# Tuning a minibinder, side chain by side chain, against a Puccinia triticina protein

The target is the No apical meristem-associated C-terminal domain-containing protein from Puccinia triticina, possibly just one domain of it.

Target sequence: MSGNNNEQDSLKKKWAPNFTSKEDVQLAKSWVVISEDAIQSNQQSKDKFFARIAKDYNTYNSGAQRDANQLQSRWKIIQPAILRFGAIHDQISKNPASGSAPADWLTDAKEMFFRTEKKPFIYENAWNLLKVSPKWRTILDGKAKTAPNPR

Starting binder sequence: MSERERREEEERDLIRFAKWIIKEFSRKLEEAIKAGGGDPELFYEYVTEDDIRELIKALKKLLELLERRRRRR

Computed backbone of the complex, before any changes:
């Protein structure tokens, strides 16, 4: 039969694969679904929030299963980058250069992000999903109350 | 930071940004080739007009850097 499946599985867990672009997109989709659920979003702790995200994520993601802690950790990495990119894009699209088009605003935002963050913006597909979410828009506009670690 | 240091940092960032744009475009071409081996309809699934416009804009900025360097002597 298959020998050493337990060792292969242990090695895979030890070397959990990095998140792919498709996984980041699914995480963004699941974030939108769970955050836009008005009934539950008003009454949940952050831990319950990511438990619900993990359930949704693992239902639709065809790749490796991810637990709530892994998804929360990934979100802590990608959310701030996408918020910073969104703020840059808002600034550019609010005062567009004469004769420019939305594709120009996107390119200019990517360049500005690179100049300020010293790395490329690599979350465009996730940003496209998030930018149409009212909950995301509220967070972006207010830098809503993700207070620095108050606990 | 001096004006020279600011200009050099800005030039480095622009060159690295252009490199990233070129690299991402090449990756999309590689995906299109792997998926269909030259089928034009698969190319259109992987590469858009906006991808091309983005590439052209990055190359034009690189050309502008070379022109500015030539003028500085």

Every structure and binding effect described here is computed, and none is measured.

## 1. Binder positions 16 and 50

Changing arginine 16 to isoleucine and aspartate 50 to asparagine is predicted to diminish binding. In the starting design, Arg16 on the binder's first helix rests against target Phe114, and Asp50 on its third helix meets target Ala103. The variant has no reliable placement, so its contacts cannot explain the drop. The starting design remains the running best.

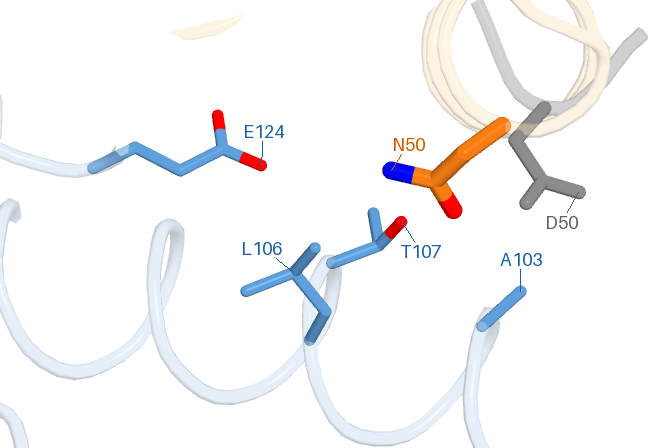
Binder aspartate 50 to asparagine near target Ala103, Leu106, Thr107 and Glu124, with the old side chain gray, the new one orange and target residues blue. The close-ups each come from a single predicted structure, whose polar contacts are dashed; the text goes by what most predictions agree on, which may be fewer bonds.

## 2. Binder positions 13, 16 and 17

Aspartate 13 to asparagine, arginine 16 to glutamate and phenylalanine 17 to valine are together strongly disfavored by the calculation. Binder Asp13 forms a salt bridge with target Lys118, while Phe17 lies across target Lys110, Glu111 and Phe114. The new pose is uncertain, but neutral asparagine cannot make that ion pair, and valine covers much less surface than an aromatic ring.

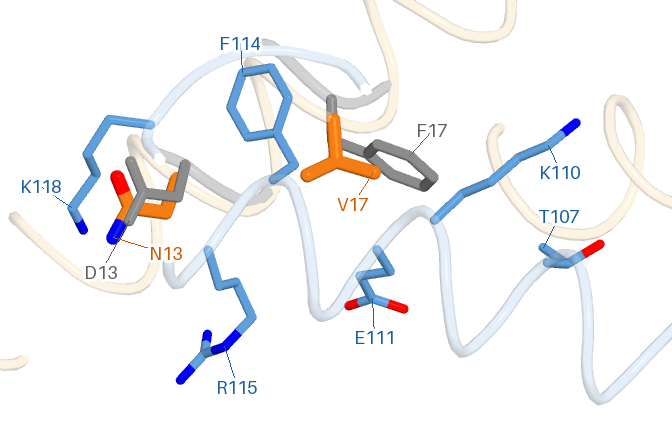
Phenylalanine 17 to valine and aspartate 13 to asparagine, overlaid on the earlier pose near target Lys110, Glu111, Phe114 and Lys118.

## 3. Binder positions 50 and 61

Aspartate 50 to tyrosine with lysine 61 to leucine is predicted to diminish binding. Binder Lys61, on the third helix, pairs with target Glu111, an attraction leucine cannot offer. Tyrosine also adds bulk beside target Ala103. With no dependable model of the complex, neither can be singled out.

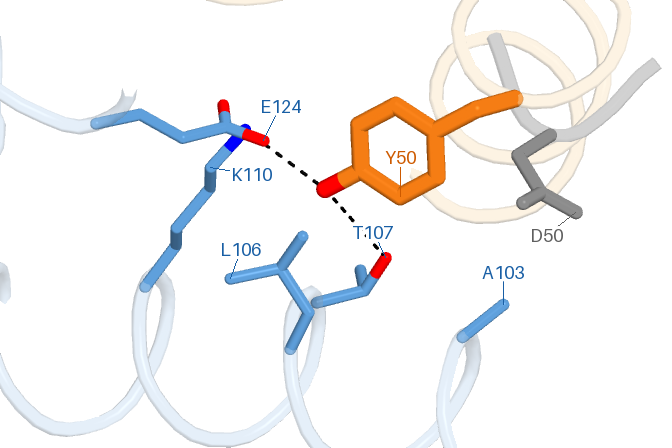
Aspartate 50 to tyrosine beside target Ala103, Thr107, Lys110 and Glu124.

## 4. Binder positions 16, 17 and 20

The calculation heavily disfavors arginine 16 to tryptophan, phenylalanine 17 to aspartate and tryptophan 20 to phenylalanine. Binder Trp20 leans against Pro120 in a target loop, and phenylalanine offers a smaller ring. Aspartate puts a charge where Phe17 meets target Phe114 and acidic Glu111. Either could hurt, though the binder's position is unresolved.

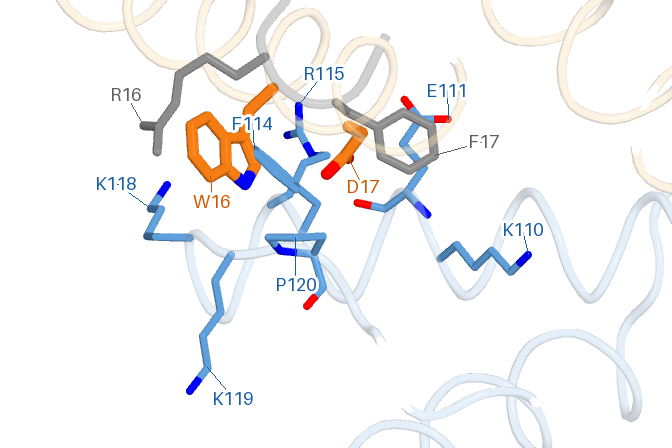
Phenylalanine 17 to aspartate and arginine 16 to tryptophan, superimposed on the earlier pose near target Glu111, Phe114 and Pro120.

## 5. Binder positions 10, 50 and 57

Glutamate 10 to tyrosine, aspartate 50 to tyrosine and lysine 57 to arginine are predicted to diminish binding sharply. In the running best, Glu10 pairs with target Arg115, and Lys57 touches target Thr107 while bridging to Asp108. Arginine keeps the positive charge in a broader shape. The variant cannot be placed reliably, leaving the cause open.

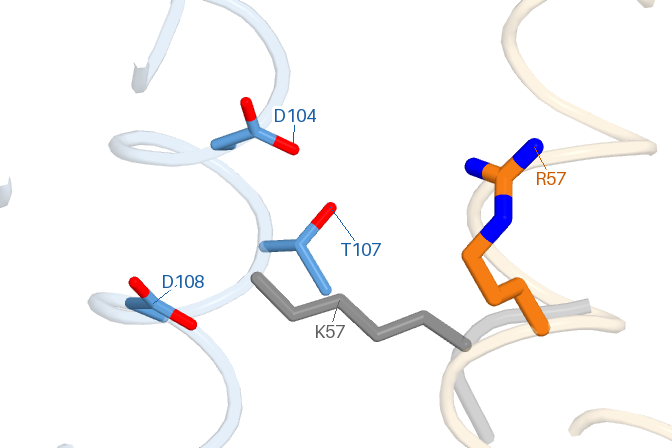
Lysine 57 to arginine, overlaid on the earlier pose near target Asp104, Thr107 and Asp108.

## 6. Binder positions 13 and 20

Aspartate 13 to alanine plus tryptophan 20 to phenylalanine is strongly disfavored by the calculation. No trustworthy pose emerges. The pair removes the charge facing target Lys118 and shrinks the ring against target Pro120, plausibly loosening the first helix's hold on that loop.

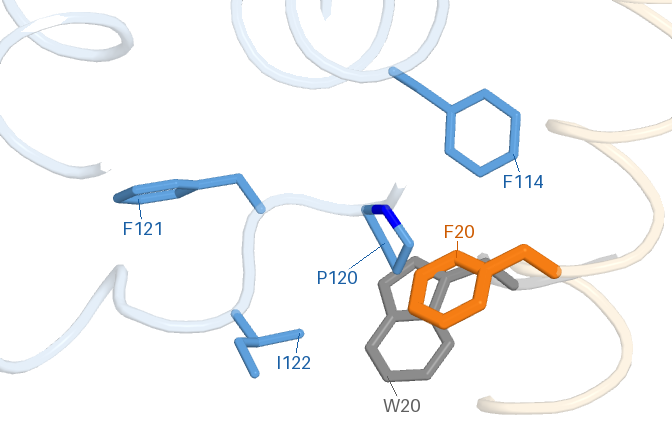
Tryptophan 20 to phenylalanine beside target Phe114, Pro120, Phe121 and Ile122.

## 7. Binder positions 14 and 61

Leucine 14 to arginine and lysine 61 to methionine leave predicted binding about the same. Binder position 14 only grazes target Glu111, before and after. Met61 gives up lysine's salt bridge to Glu111 and keeps just a faint contact, while binder Glu54 gains a hydrogen bond to target Thr107. The lost bridge seems dispensable, at least here. The starting design stays the running best.

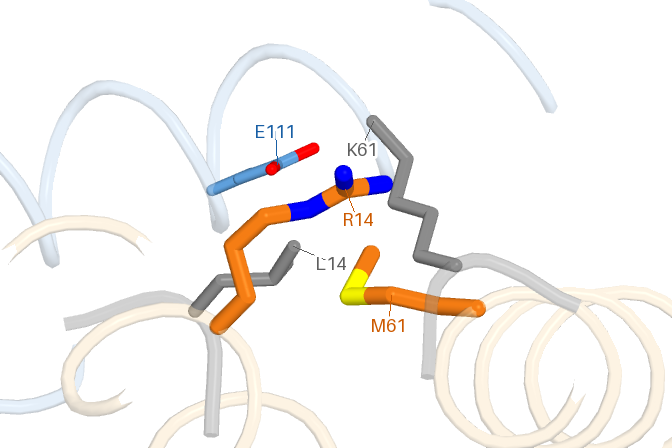
Lysine 61 to methionine and leucine 14 to arginine around target Glu111.

## 8. Binder positions 10 and 16

Glutamate 10 to arginine with arginine 16 to glycine is predicted to boost binding greatly. The contacts do not readily explain it. Binder position 10 trades a salt bridge with target Arg115 for a close approach of two positive charges, and Gly16 hardly reaches target Phe114. Binder Asp13 does gain contact with Arg115, so perhaps the helix settles differently. Both substitutions carry forward in the new running best.

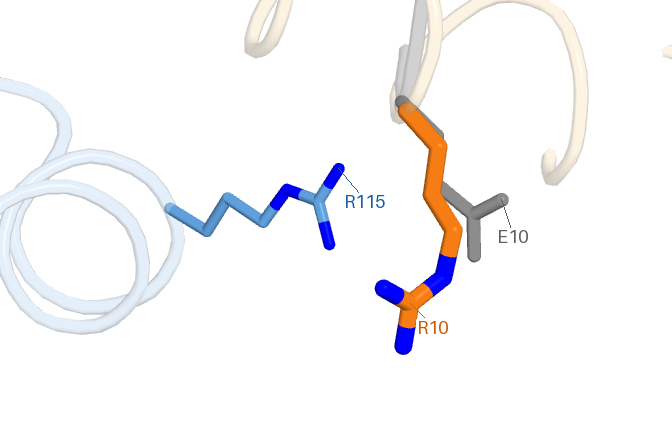
Glutamate 10 to arginine next to target Arg115.

## 9. Binder positions 10, 13 and 57

The calculation disfavors arginine 10 to alanine, aspartate 13 to alanine and lysine 57 to glutamine. Both alanines touch target Arg115, but the salt bridge from position 13 to target Lys118 disappears. Binder Lys57, which bridges target Asp104 and Asp108 in the running best, gives way to a glutamine that hydrogen-bonds to Asp104. These lost ion pairs may outweigh the gains, including a bridge from binder Lys61 to Asp108.

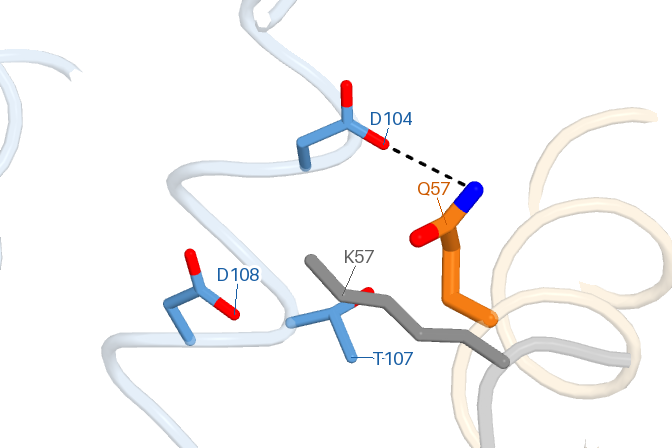
Lysine 57 to glutamine facing target Asp104, Thr107 and Asp108.

## 10. Binder positions 13 and 57

Aspartate 13 to glycine and lysine 57 to histidine are predicted to diminish binding severely. Gly13 loses target Lys118 and merely brushes Phe114 and Arg115. His57 hydrogen-bonds to target Asp104 and Asp108, but histidine is usually uncharged and may be a poor replacement for lysine between two acids. Glycine may also loosen the helix.

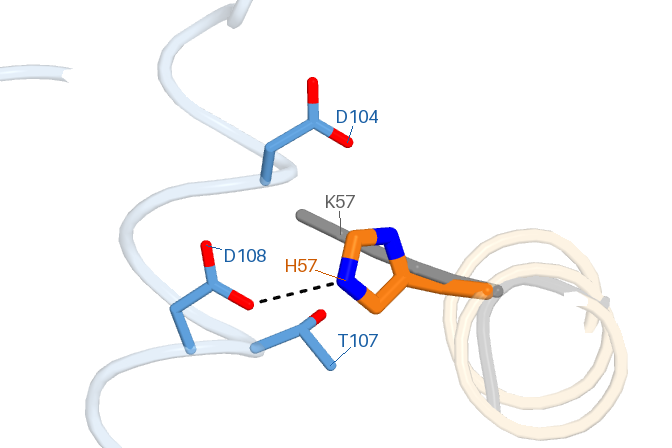
Lysine 57 to histidine near target Asp104, Thr107 and Asp108, with the old binder overlaid on the new pose.

## 11. Binder positions 53 and 54

With arginine 53 to histidine and glutamate 54 to aspartate, predicted binding is essentially unchanged. Neither side chain at binder position 53 engages the target consistently. The shorter Asp54 keeps the salt bridge to target Lys110 and hydrogen-bonds to Thr107, while binder Asp50 now sits near the similarly negative target Glu124. The running best stands.

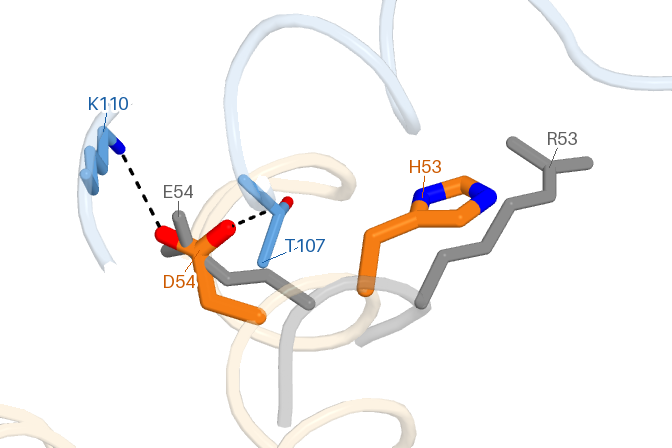
Glutamate 54 to aspartate and arginine 53 to histidine, with target Thr107 and Lys110.

## 12. Binder positions 9 and 50

Glutamate 9 to leucine plus aspartate 50 to isoleucine is heavily disfavored by the calculation. Binder Glu9 shares target Lys118 with Asp13, and leucine cannot supply that charge pairing. Asp50 only skims target Ala103, so there is little contact to lose, though isoleucine might fit poorly. The model is too uncertain to tell.

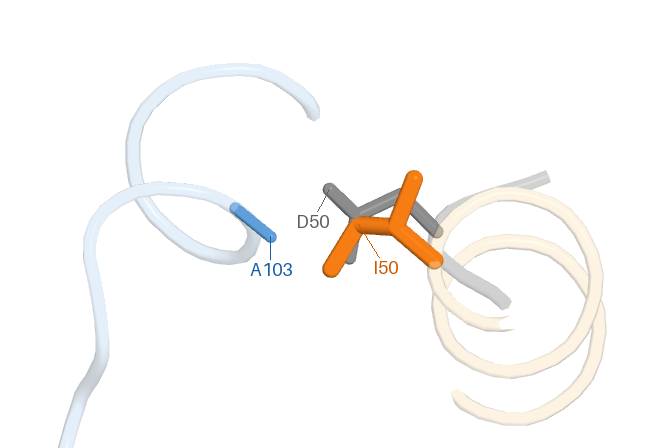
Aspartate 50 to isoleucine, superimposed on the earlier pose beside target Ala103.

## 13. Binder positions 13 and 17

Aspartate 13 to tyrosine and phenylalanine 17 to methionine are predicted to diminish binding by a wide margin. The variant finds no convincing placement. Tyrosine removes an acidic partner of target Lys118, and flexible methionine may cover target Lys110, Glu111 and Phe114 less well than a flat ring.

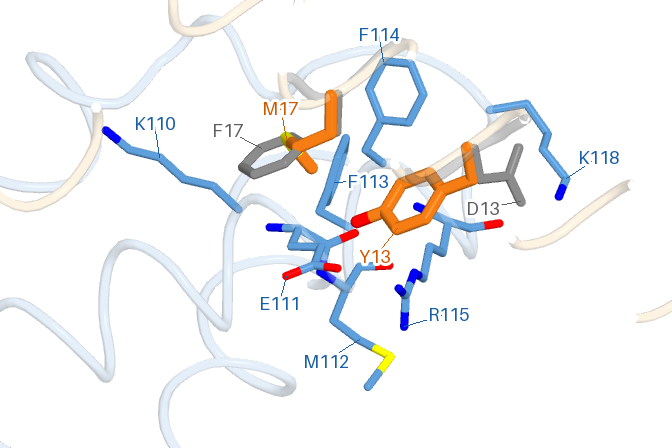
Aspartate 13 to tyrosine and phenylalanine 17 to methionine, overlaid on the earlier pose near target Lys110, Glu111, Phe114 and Lys118.

## 14. Binder positions 13 and 50

The calculation strongly disfavors aspartate 13 to isoleucine combined with aspartate 50 to isoleucine. Binder Asp13 sits against target Arg115 and Lys118, a positive patch that should suit an acid better than a branched hydrocarbon. Position 50, near target Ala103, could contribute too, and no reliable pose separates them.

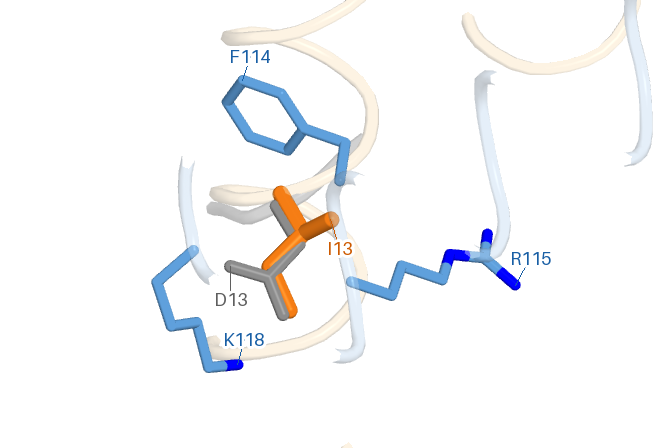
Aspartate 13 to isoleucine, superimposed on the earlier pose near target Phe114, Arg115 and Lys118.

## 15. Binder positions 11, 50 and 53

Glutamate 11 to aspartate, aspartate 50 to serine and arginine 53 to histidine are predicted to diminish binding drastically. Binder Glu11 and Arg53 have no persistent target partners, and Asp50 scarcely meets target Ala103. Those contacts do not account for the loss, and the variant's own placement is uncertain.

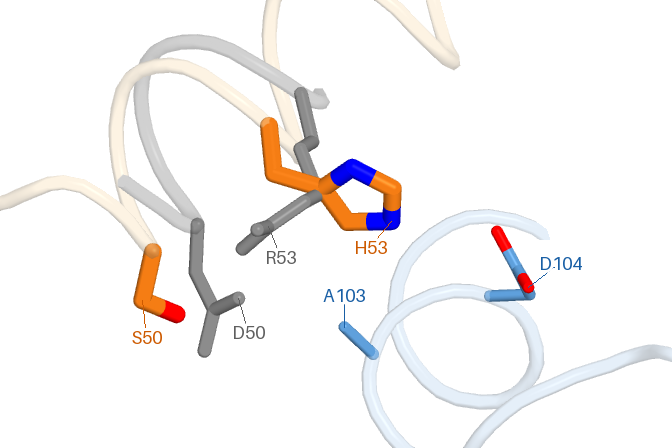
Aspartate 50 to serine and arginine 53 to histidine, overlaid on the earlier pose near target Ala103 and Asp104.

## 16. Binder positions 20 and 57

Tryptophan 20 to tyrosine with lysine 57 to tyrosine is disfavored by the calculation. Tyr20 keeps tryptophan's contacts with target Pro120 and Ile122. Tyr57 touches target Thr107 and hydrogen-bonds to Asp108 and Glu111, but lysine's salt bridges vanish, as does the one from binder Lys61 to Glu111. Weaker charge pairing is a plausible cause, although the smaller ring at position 20 may matter too.

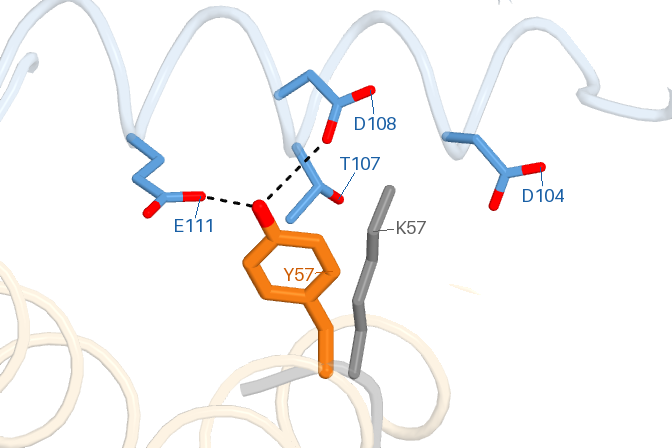
Lysine 57 to tyrosine among target Asp104, Thr107, Asp108 and Glu111.

## 17. Binder positions 10 and 16

Arginine 10 to leucine and glycine 16 to asparagine are predicted to diminish binding. Locally both look comfortable, with Leu10 against target Arg115 and Asn16 against target Phe114. Elsewhere, binder Asp13 loses touch with Arg115, and Lys57 and Lys61 lose their bridges to target Asp108 and Glu111 respectively. A shift of the whole binder may cost more than the new contacts return.

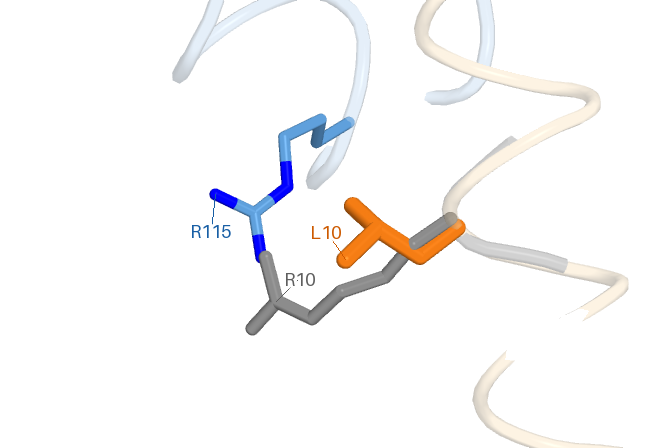
Arginine 10 to leucine beside target Arg115.

## 18. Binder positions 53, 58 and 60

Arginine 53 to histidine, alanine 58 to valine and lysine 60 to glutamate are favored by the calculation. His53 now hydrogen-bonds to target Asp104, while binder positions 58 and 60 still make no lasting target contact. The same histidine has no steady partner in design 11, so its neighbors may help position it. All three substitutions enter the running best.

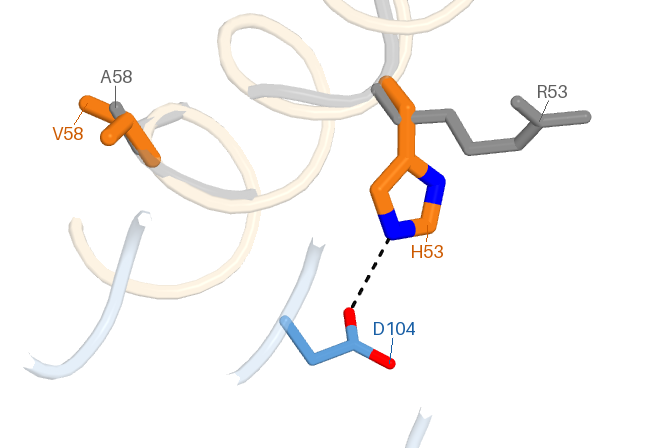
Arginine 53 to histidine and alanine 58 to valine, with target Asp104.

## 19. Binder positions 50 and 54

Aspartate 50 to serine plus glutamate 54 to aspartate is predicted to boost binding. Where Asp50 only grazes target Ala103, Ser50 hydrogen-bonds to target Lys110 and Glu124. Asp54 keeps glutamate's bonds to target Thr107 and Lys110, though it lies near Glu124. Target Asp108 switches partners from binder Lys57 to Lys61. Neutral serine may ease the crowding of acids, but designs 11 and 15 suggest these substitutions depend on context. Both carry forward.

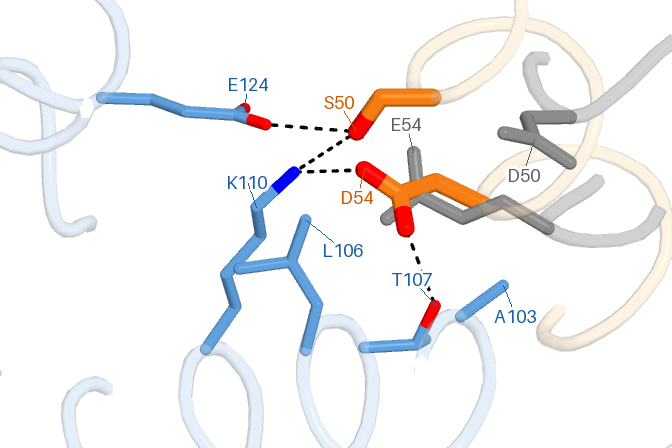
Glutamate 54 to aspartate and aspartate 50 to serine near target Ala103, Thr107, Lys110 and Glu124.

## The resulting binder

Design 19 is the best overall, with a confidently modelled interface and far better predicted binding than the start.

Final sequence: MSERERREERERDLIGFAKWIIKEFSRKLEEAIKAGGGDPELFYEYVTESDIHDLIKVLEKLLELLERRRRRR

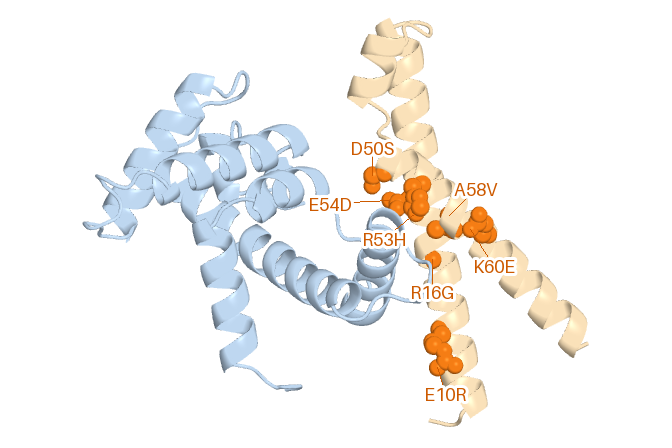
The final complex, with the target pale blue, the binder pale orange and side chains that differ from the start as orange spheres.

## What this target wants

On the binder's first helix, the predictions favor acids at positions 9 and 13 for target Lys118, phenylalanine at 17 across target Lys110, Glu111 and Phe114, and tryptophan at 20 against target Pro120 and Ile122. Arg10 and Gly16 are favored as a pair, for unclear reasons.

On the third helix, they favor a small polar Ser50 for target Lys110 and Glu124, His53 for target Ala103 and Asp104, and an acid at 54 for target Thr107 and Lys110. Lysines at 57 and 61 face the target's acidic Asp104, Asp108 and Glu111, with 61 apparently the more replaceable. Val58 and Glu60 accompany His53 without steady contacts of their own.

The predictions argue against replacing binder Asp13, Phe17, Trp20 or Lys57, and against bulky or hydrophobic residues at position 50. Because every design changes several residues at once, these preferences are inferred from combinations.